The target is a DUF3303 domain-containing protein from Actinomycetota.

Target sequence: MLFHITHTHDEHTCPAHNDEVMSKTFAIVVDTLKENVNEVLGAWVDPPGHQFFFVVDADDTAQIFAGLFPVFDVGTAQVKPVGDFAAMMELRKELTS

Starting nanobody, numbered sequentially along its chain: DVQLVESGGGLVQPGGSLRLSCAASGRDFSDDLMGWFRQAPGKEREFVVAILDKYILKDAVSLEGRFTISRDNAKNTVYLQINSLRPEDTAVYYCASTEEPDFEPGTTEGLFDYWGQGTLVTVSS

A model of the two together, with the target as the first chain:
């Protein structure tokens, strides 16, 4: 199942101005996600907005919790199940034919 | 009457290895988030590693590869294997657990409801 993840930090935990925070948390989070979820489809940053974005394939949210653990105490994560748009459009064709 | 009891601490040489045990009692802990923390003299308690089901929760410290967590659900026991011991690993090691990890924003330490008394690991220099 696909999940969209938004991780939000604030100016106190922002890695852009703190190399130690960056190396201990945000620099490793993609690797820990890859170790714990089925696939990491993308990772993006919005530095002015203090946000990181991920799309992952996982069987349950426990995999996502384990993958995001390096950044657990430096921000807040929102985890939302999402659908593949192309797959949804293909299903729509099948149901309306 | 939940109780966590750590054991296996002691004096070890640099480069040595040690296995700590955390015996849990009072109920079944198979579904708990179980974790290890440590507190060196004059420092704040820090997270080492945790296990939830088959998933290993790591941070920069545990990603160095010197710390391995495992559990034996039949014995209601969690283990911490520490390899390549260094003087900076000298600390009191604590076992911790929670039935229902709260995924809300907070500290890693705040996830855990129950704590043991700790076991002292001393690495001689």
């Amino acid at each position: 199942m696909l999940f969209h993840i938004t991780h939000t930090h604030d100016e106190h935990t922002c890695p852009a101005h703190n190399d130690e925070v960056m190396s201990k948390t945000f620099a490793i989070v993609v690797d820990t996600l890859k170790e714990n979820v089925n696939e990491v489809l993308g990772a993006w940053v919005d530095p002015p907005g203090h946000q990181f974005f991920f799309v992952v394939d996982a069987d349950d949210t426990a995999q996502i919790f384990a993958g995001l653990f390096p950044v657990f105490d430096v921000g807040t994560a929102q985890v939302k199940p999402v659908g593949d748009f192309a797959a949804m459009m293909e299903l729509r064709k099948e149901l309306t034919s | 009457d939940v109780q966590l009891v750590e054991s296996g601490g002691g004096l070890v040489q640099p480069g040595g290895s040690l296995r700590l045990s955390c015996a849990a009692s009072g109920r079944d802990f198979s579904d708990d988030l179980m974790g290890w923390f440590r507190q060196a003299p004059g420092k704040e308690r820090e997270f080492v590693v945790a296990i939830l089901d088959k998933y290993i929760l790591k941070d920069a410290v545990s990603l160095e590869g010197r710390f391995t967590i495992s559990r034996d659900n039949a014995k209601n026991t969690v283990y911490l294997q520490i390899n390549s011991l260094r003087p900076e690993d000298t600390a009191v090691y604590y076992c911790a657990s929670t039935e229902e990890p709260d995924f809300e924003p907070g500290t890693t330490e705040g996830l855990f409801d129950y704590w043991g008394q700790g076991t002292l690991v001393t690495v001689s220099s």

Every structure and outcome here is a computed prediction, not a laboratory measurement.

For the nanobody carrying Phe103Met, Gly106Glu and Thr108Asn, predicted affinity fell relative to the starting design, which remained the template. In CDR3, Phe103 had rested against target Phe65 and Thr108 against target Phe69, while Gly106 grazed target Phe72 and Asp73. The variant could not be placed reliably, so its contacts were unknown. Losing a ring beside Phe65 or bringing an acid near Asp73 could each have hurt.

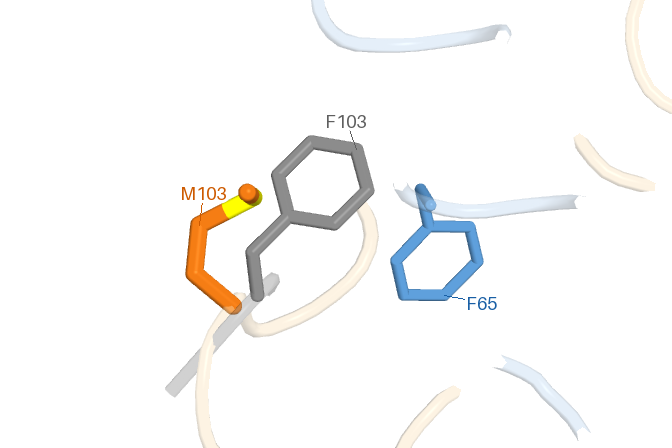
Phe103Met near target Phe65, overlaid on the earlier pose, with the old side chain gray, the new one orange and target residues blue. Dashes in these pictures mark polar contacts in a single prediction; the text counts only contacts that most of the models share.

Asp102Gln with Phe103Val was expected to leave binding about as it was, and the template was kept. Asp102 had only brushed target Phe72, and valine removed the ring that met target Phe65. With no dependable pose for the variant, the contacts could not explain this tolerance.

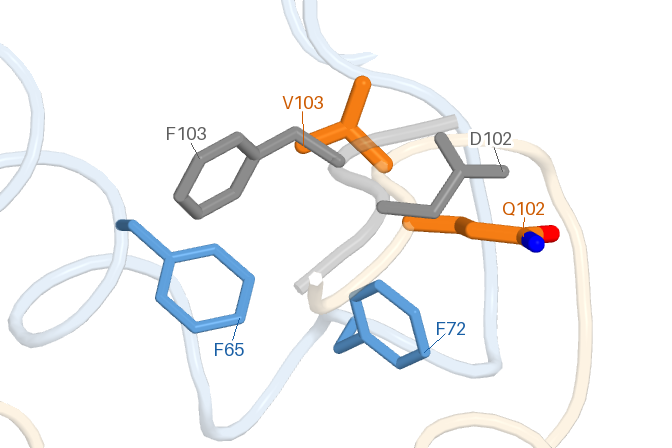
Phe103Val and Asp102Gln with target Phe65 and Phe72.

With Tyr55Asp, Leu57Trp and Lys58Pro made in CDR2, recognition of the target was predicted to deteriorate. Tyr55 had lain against target Ala62 and Gln63, and Leu57 against Phe65, Ala66 and Phe69 of the same helix; Lys58 hardly reached the target. The new pose was uncertain, but a charge, a bulky ring and a backbone-restricting proline may all have fitted this largely nonpolar surface poorly.

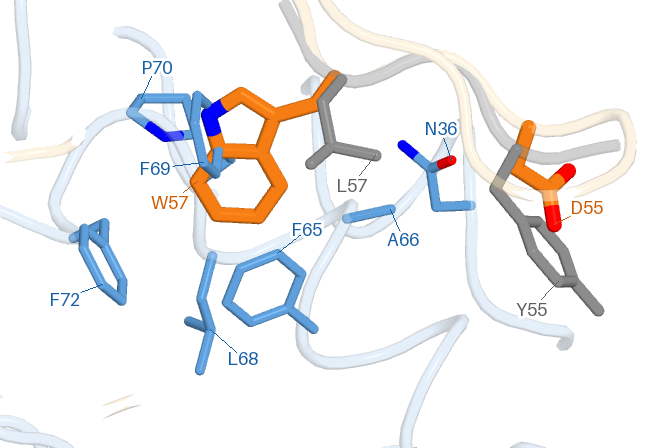
Leu57Trp and Tyr55Asp overlaid on the earlier pose, near target Asn36, Phe65, Ala66 and Phe69.

Predicted binding after Pro101Tyr, Phe103Tyr and Pro105Arg improved, and this variant became the template. Position 101, previously without a steady contact, now set a ring against target Phe65. Tyr103 kept its own contact with Phe65, reached target Ile64, Leu68, Ala77 and Val79, and hydrogen-bonded to the backbone of target Thr61. Arg105 exchanged proline's packing on target Thr76 for contact with Gly75 and a salt bridge to Asp10. CDR3 apparently gained both burial and charge pairing, though no single mutation could take the credit.

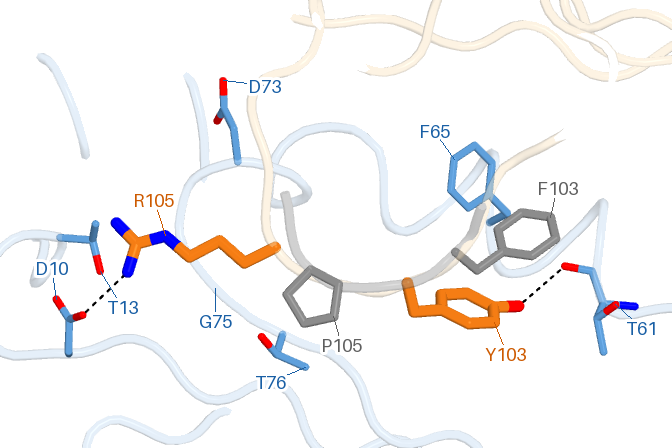
Phe103Tyr and Pro105Arg with target Asp10, Thr61, Phe65 and Gly75.

In the presence of Tyr101Pro and Leu111Asp, modelled binding appeared greatly diminished, and the template stood. The first mutation withdrew the ring from target Phe65. The second put a carboxylate where leucine had nestled among target Phe65, Phe69 and Phe72. No reliable pose emerged, but burying a charge among aromatic rings is usually costly.

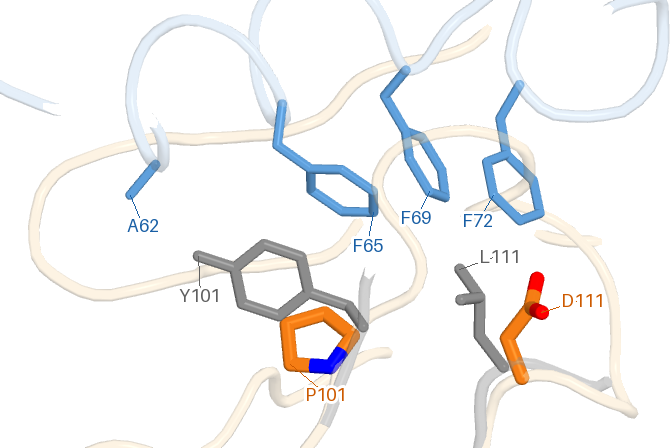
Leu111Asp and Tyr101Pro overlaid on the earlier pose, near target Phe65, Phe69 and Phe72.

Computed binding with Leu33Arg and Tyr101Met worsened. In CDR1, Leu33 had skimmed target Phe65, whereas arginine found no steady partner. Met101 still touched Phe65, but binder Leu52 moved from target Ala62 to Phe65, and Tyr103 lost target Ile64 and its hydrogen bond to Thr61. The ring at 101 may have helped seat its neighbors.

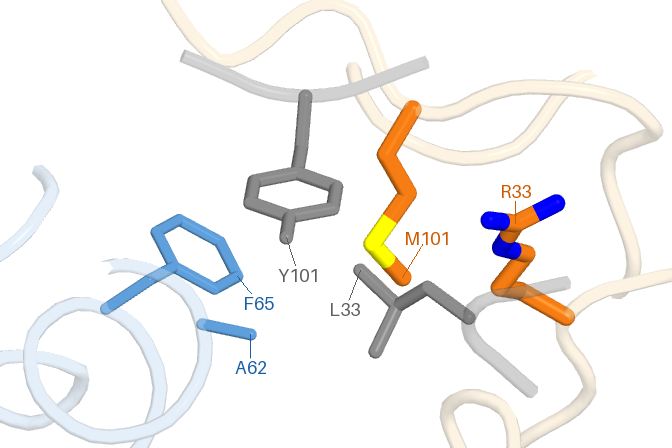
Tyr101Met and Leu33Arg with target Ala62 and Phe65.

For the Leu33Tyr, Asp102Gln and Gly106Asp variant, predicted affinity fell sharply. All the original residues had touched the target only lightly, around Phe65, Phe72 and Asp73, and the variant had no trustworthy pose. Light contact need not mean spare room: a side chain at 106 might have crowded the loop or repelled target Asp73.

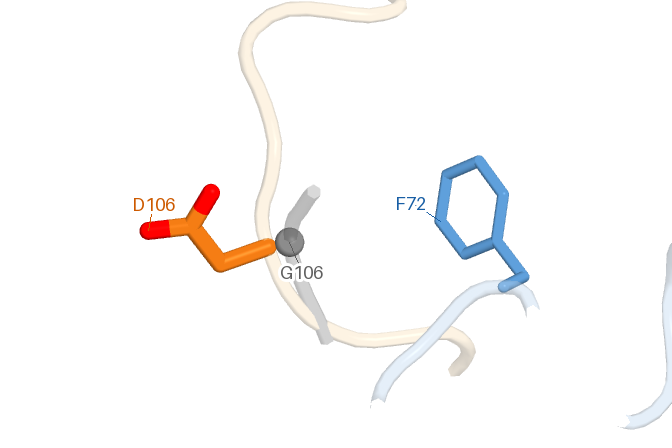
Gly106Asp beside target Phe72.

Together, Leu33Lys, Leu57Ser and Arg105Ser were expected to weaken binding severely. Serine was too short to reproduce either Leu57's cover of target Phe65, Ala66 and Phe69 or Arg105's reach to target Asp10, and lysine brought a charge near Phe65. These were plausible costs, although the pose was unresolved.

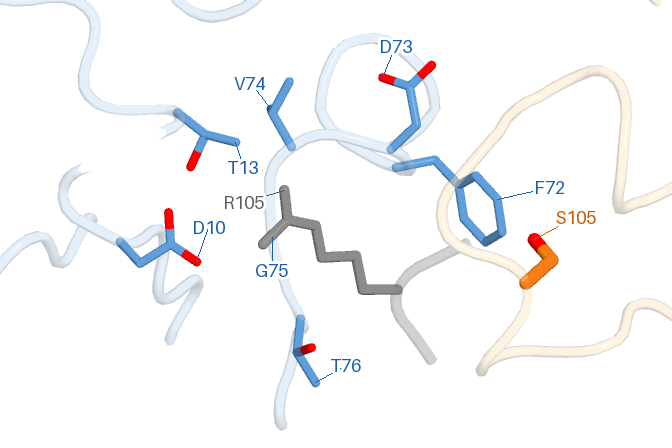
Arg105Ser overlaid on the earlier pose, near target Asp10 and the stretch from Phe72 to Thr76.

Once Tyr55Thr, Tyr101Ile and Glu104Val were made, predicted recognition deteriorated. Thr55 gave up tyrosine's packing on target Ala62 and Gln63 and merely grazed Asn36 and Ala66, while Val104 lost glutamate's faint contacts. Ile101 still met target Phe65, yet binder Leu52 left target Ala62, and Tyr103 again lost Ile64 and the Thr61 hydrogen bond. The echo of the Met101 step suggested that an aliphatic side chain could not fully replace tyrosine.

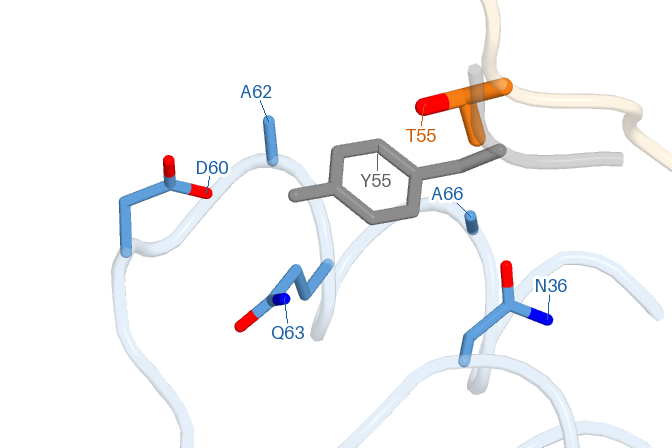
Tyr55Thr with target Asn36, Ala62, Gln63 and Ala66.

Modelled binding after Tyr55Gln and Asp102Ser improved, making this the new template. Gln55 lay against target Gln63 and Ala66, where tyrosine had covered Ala62 and Gln63. Ser102, like aspartate, only brushed target Phe65 and Phe72. Elsewhere, Tyr101 gained a hydrogen bond to target Thr61 and binder Val61 met target Lys24, although binder Asp53 came unfavorably close to target Asp60. Removing a charge beside aromatic rings may have helped, but the mutations were not separated.

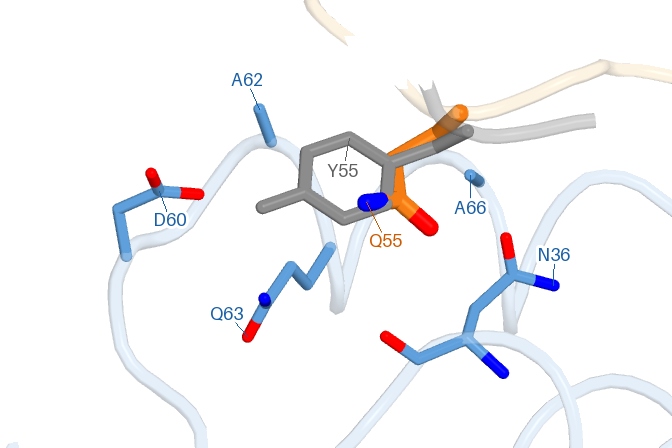
Tyr55Gln with target Asp60, Ala62, Gln63 and Ala66.

In the presence of Gln55Asn and Leu57Ala, predicted binding appeared diminished, so the template was retained. Asn55 had no steady contact, and Ala57 scarcely reached target Phe69. The nanobody shifted: its Leu33 settled on target Phe65 and Phe69, and its framework Phe47 moved from target Phe69 to Phe72. Shortening both side chains probably loosened CDR2's hold on the helix.

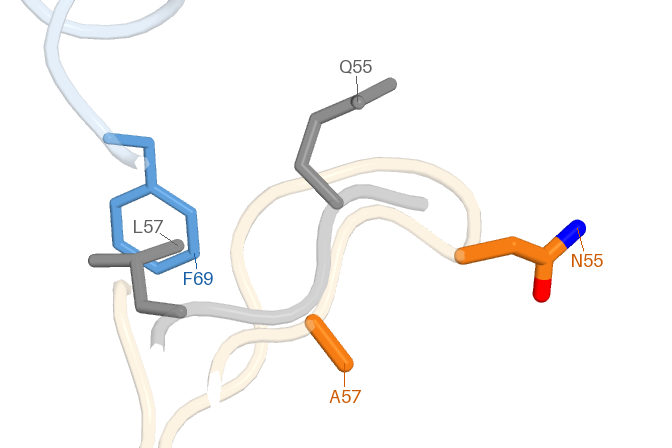
Gln55Asn and Leu57Ala near target Phe69, with the old binder overlaid on the new pose.

Computed binding with Ser102Ile, Gly106Asp and Thr108Leu worsened markedly. In the template, Gly106 made a backbone hydrogen bond with target Phe72, Thr108 rested on target Phe69, and Ser102 made only glancing contacts. The variant could not be positioned with confidence; larger side chains may have kept CDR3 from lying close to the target.

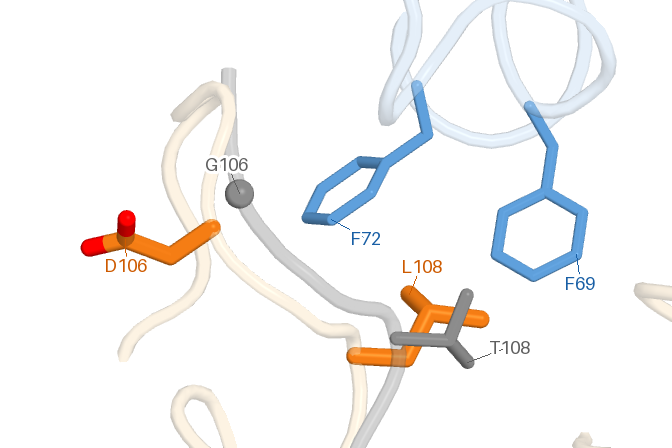
Thr108Leu and Gly106Asp with target Phe69 and Phe72.

For the Leu57Met, Tyr103Ile and Gly106Asp variant, predicted affinity dropped steeply. Its pose was undetermined, but isoleucine seemed unlikely to fill the tyrosine's site among target Ile64, Phe65, Leu68, Ala77 and Val79. Altering Leu57's fit on the helix and again replacing Gly106 could also have contributed.

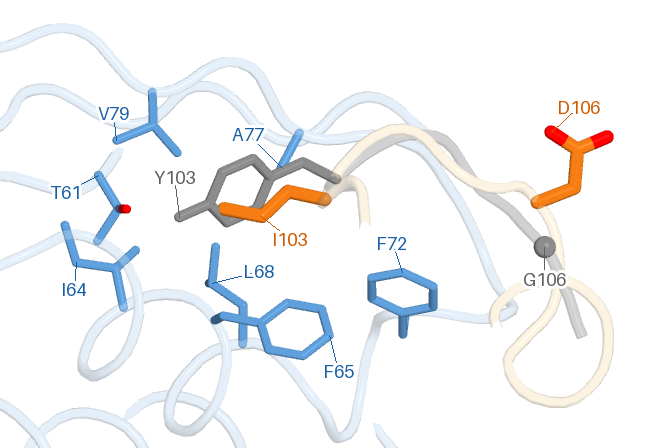
Tyr103Ile and Gly106Asp with target Ile64, Phe65, Leu68, Phe72, Ala77 and Val79.

Lys58Leu, Gly106Pro and Thr108Glu were expected to weaken binding greatly. Lys58 had been marginal to the interface, but proline lacks glycine's flexibility and its backbone NH, and glutamate put a charge where threonine had met target Phe69. Without a credible pose, these remained only possible causes.

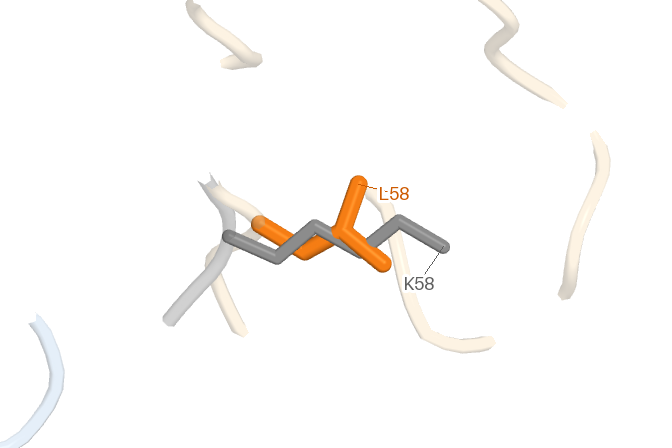
Lys58Leu overlaid on the earlier pose, with no target residue close enough to draw.

With Gln55Phe and Leu57Ala made, recognition was predicted to continue about unaltered, and the template stayed. Phe55 lay on target Ala62 and Gln63, while Ala57 kept target Ala66 and Phe69 but lost Phe65. Binder Leu33 picked up that ring as Leu111 left it. The binder's Ile56 backbone also hydrogen-bonded to target Asn36, and its Lys58 paired with target Glu35. Since Ala57 had fared worse alongside Asn55, a ring at 55 seemed to compensate for the smaller neighbor.

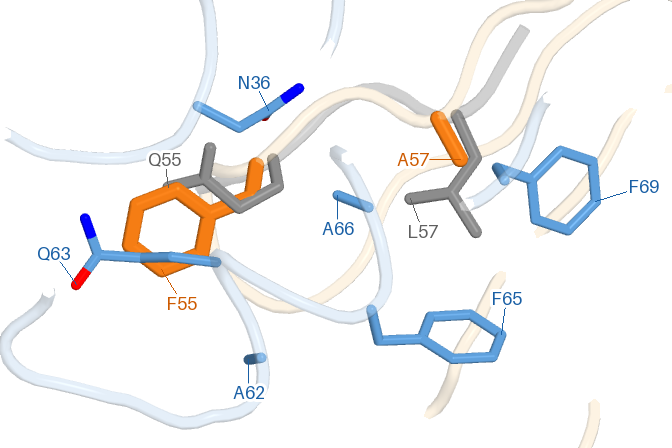
Gln55Phe and Leu57Ala with target Asn36, Ala62, Gln63, Phe65, Ala66 and Phe69.

Predicted binding after Leu57Ile and Lys58Leu deteriorated badly. Isoleucine branches closer to the backbone than leucine and might have sat awkwardly against target Phe65, Ala66 and Phe69. However, Lys58Leu had also appeared in an earlier steep decline, despite lysine's slight contact. No firm pose was available to distinguish them.

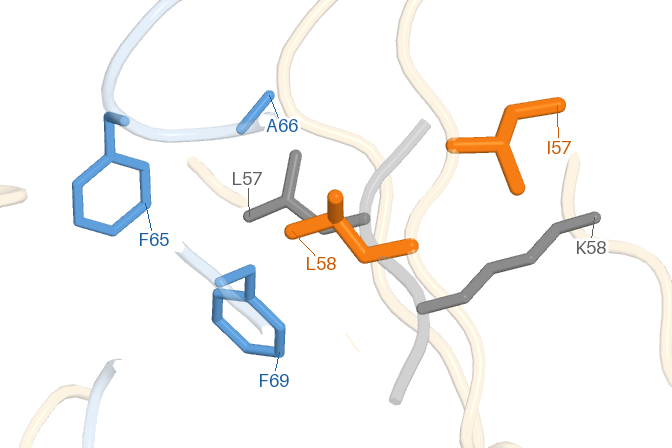
Leu57Ile and Lys58Leu with target Phe65, Ala66 and Phe69.

In the presence of Asp53Glu, Tyr101Phe and Arg105Gly, modelled binding appeared diminished. Glu53 added contact with target Ala62 but remained near the like charge of Asp60. Phe101 kept target Phe65 but lost the hydrogen bonds to Thr61 and the Ala62 backbone. Gly105 forfeited arginine's salt bridge to target Asp10 and its packing and hydrogen bonds along Asp73 to Thr76, and Gly106 lost its bond to target Phe72. This erosion of polar anchors probably explained the decline.

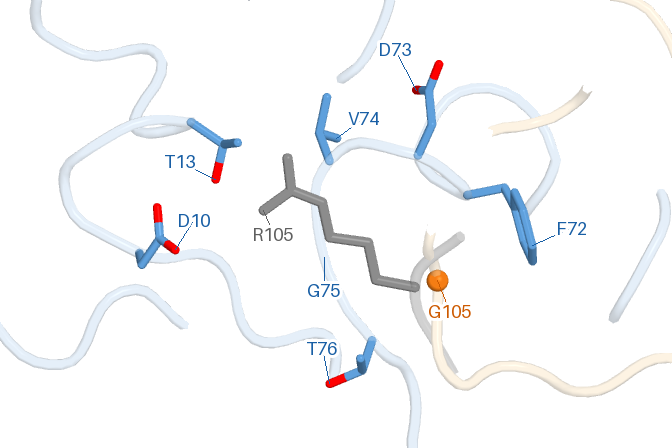
Arg105Gly with target Asp10 and the stretch from Phe72 to Thr76.

Computed binding with Gln55Tyr, Ser102Thr and Tyr103Phe improved, and the variant became the template. Tyr55 now spanned target Ala62, Gln63 and Ala66, and Thr102 packed against target Phe72, which serine had only brushed. Phe103 gave up the hydrogen bond to target Thr61 but kept the nonpolar site and a backbone bond to target Ala77, so its hydroxyl seemed dispensable. Tyr101 also settled against target Thr61 and Ala62, while binder Asp53 moved away from target Asp60 and Val61 left target Lys24. Closer packing overall was a likely reason for the gain.

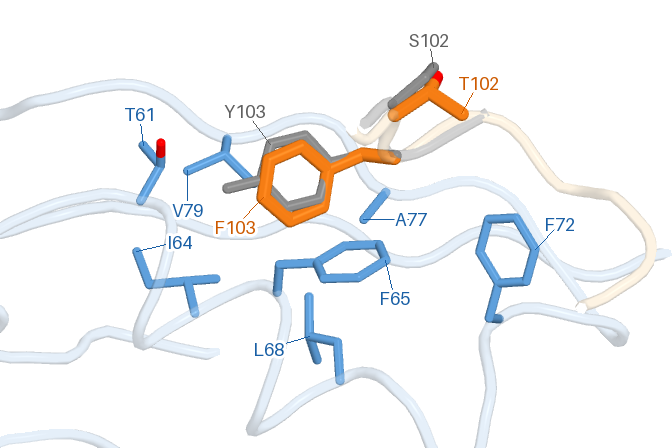
Tyr103Phe and Ser102Thr with target Thr61, Ile64, Phe65, Leu68, Phe72, Ala77 and Val79.

For the Glu100Asp, Thr102Ser and Phe103Leu variant, predicted affinity fell sharply. Neither acid at 100 made steady contact, and Ser102 reverted to grazing target Phe72. Leu103 kept target Phe65, Leu68 and Ala77 but no longer reached Thr61, Ile64 or Val79, and Tyr101 lost its hydrogen bonds. Despite new contacts from binder Leu33 and Glu104, an underfilled site at 103 plausibly unsettled the loop.

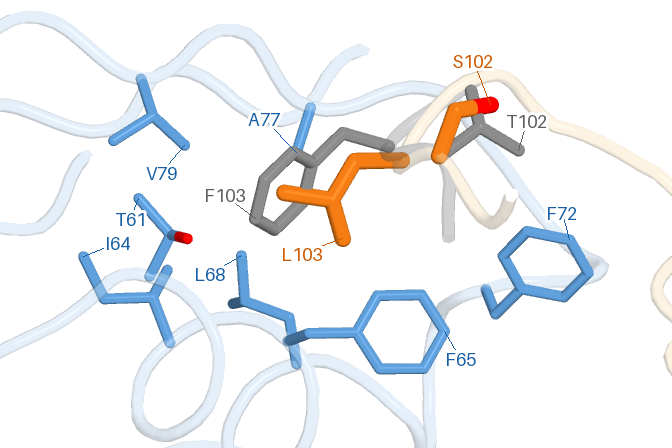
Phe103Leu and Thr102Ser with target Thr61, Ile64, Phe65, Leu68, Phe72, Ala77 and Val79.

The best design was therefore the template set by Gln55Tyr, Ser102Thr and Tyr103Phe. It had a confidently modelled interface and was predicted to bind far better than the start. Because positions 55 and 103 had returned to their original residues, its net mutations were Pro101Tyr, Asp102Thr and Pro105Arg.

Final sequence: DVQLVESGGGLVQPGGSLRLSCAASGRDFSDDLMGWFRQAPGKEREFVVAILDKYILKDAVSLEGRFTISRDNAKNTVYLQINSLRPEDTAVYYCASTEEYTFERGTTEGLFDYWGQGTLVTVSS

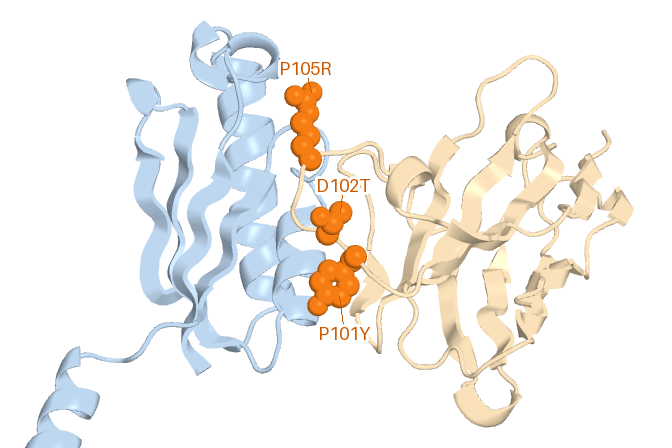
The final complex, with the target pale blue, the binder pale orange and side chains that differ from the start as orange spheres.

The predictions favored a binder that covered the target's Phe65, Phe69 and Phe72 and secured the edges with polar contacts. In CDR3, that meant an aromatic ring at 103 among target Ile64, Phe65, Leu68, Ala77 and Val79, tyrosine at 101 to pack and hydrogen-bond around target Thr61 and Ala62, and arginine at 105 to reach target Asp10. Small, neutral threonine suited 102, with Gly106, Thr108 and Leu111 left intact. Along the target helix, the favored arrangement was Leu52, Leu57, framework Phe47 and a side chain at 55 large enough to reach target Gln63.

The predictions disfavored charges against the aromatic patch, replacing Gly106 or Lys58, aliphatic residues at 101 or a well-seated 103, and shortening 55 and 57 together. Since every step combined mutations, these preferences were firmer as a pattern than for any single residue.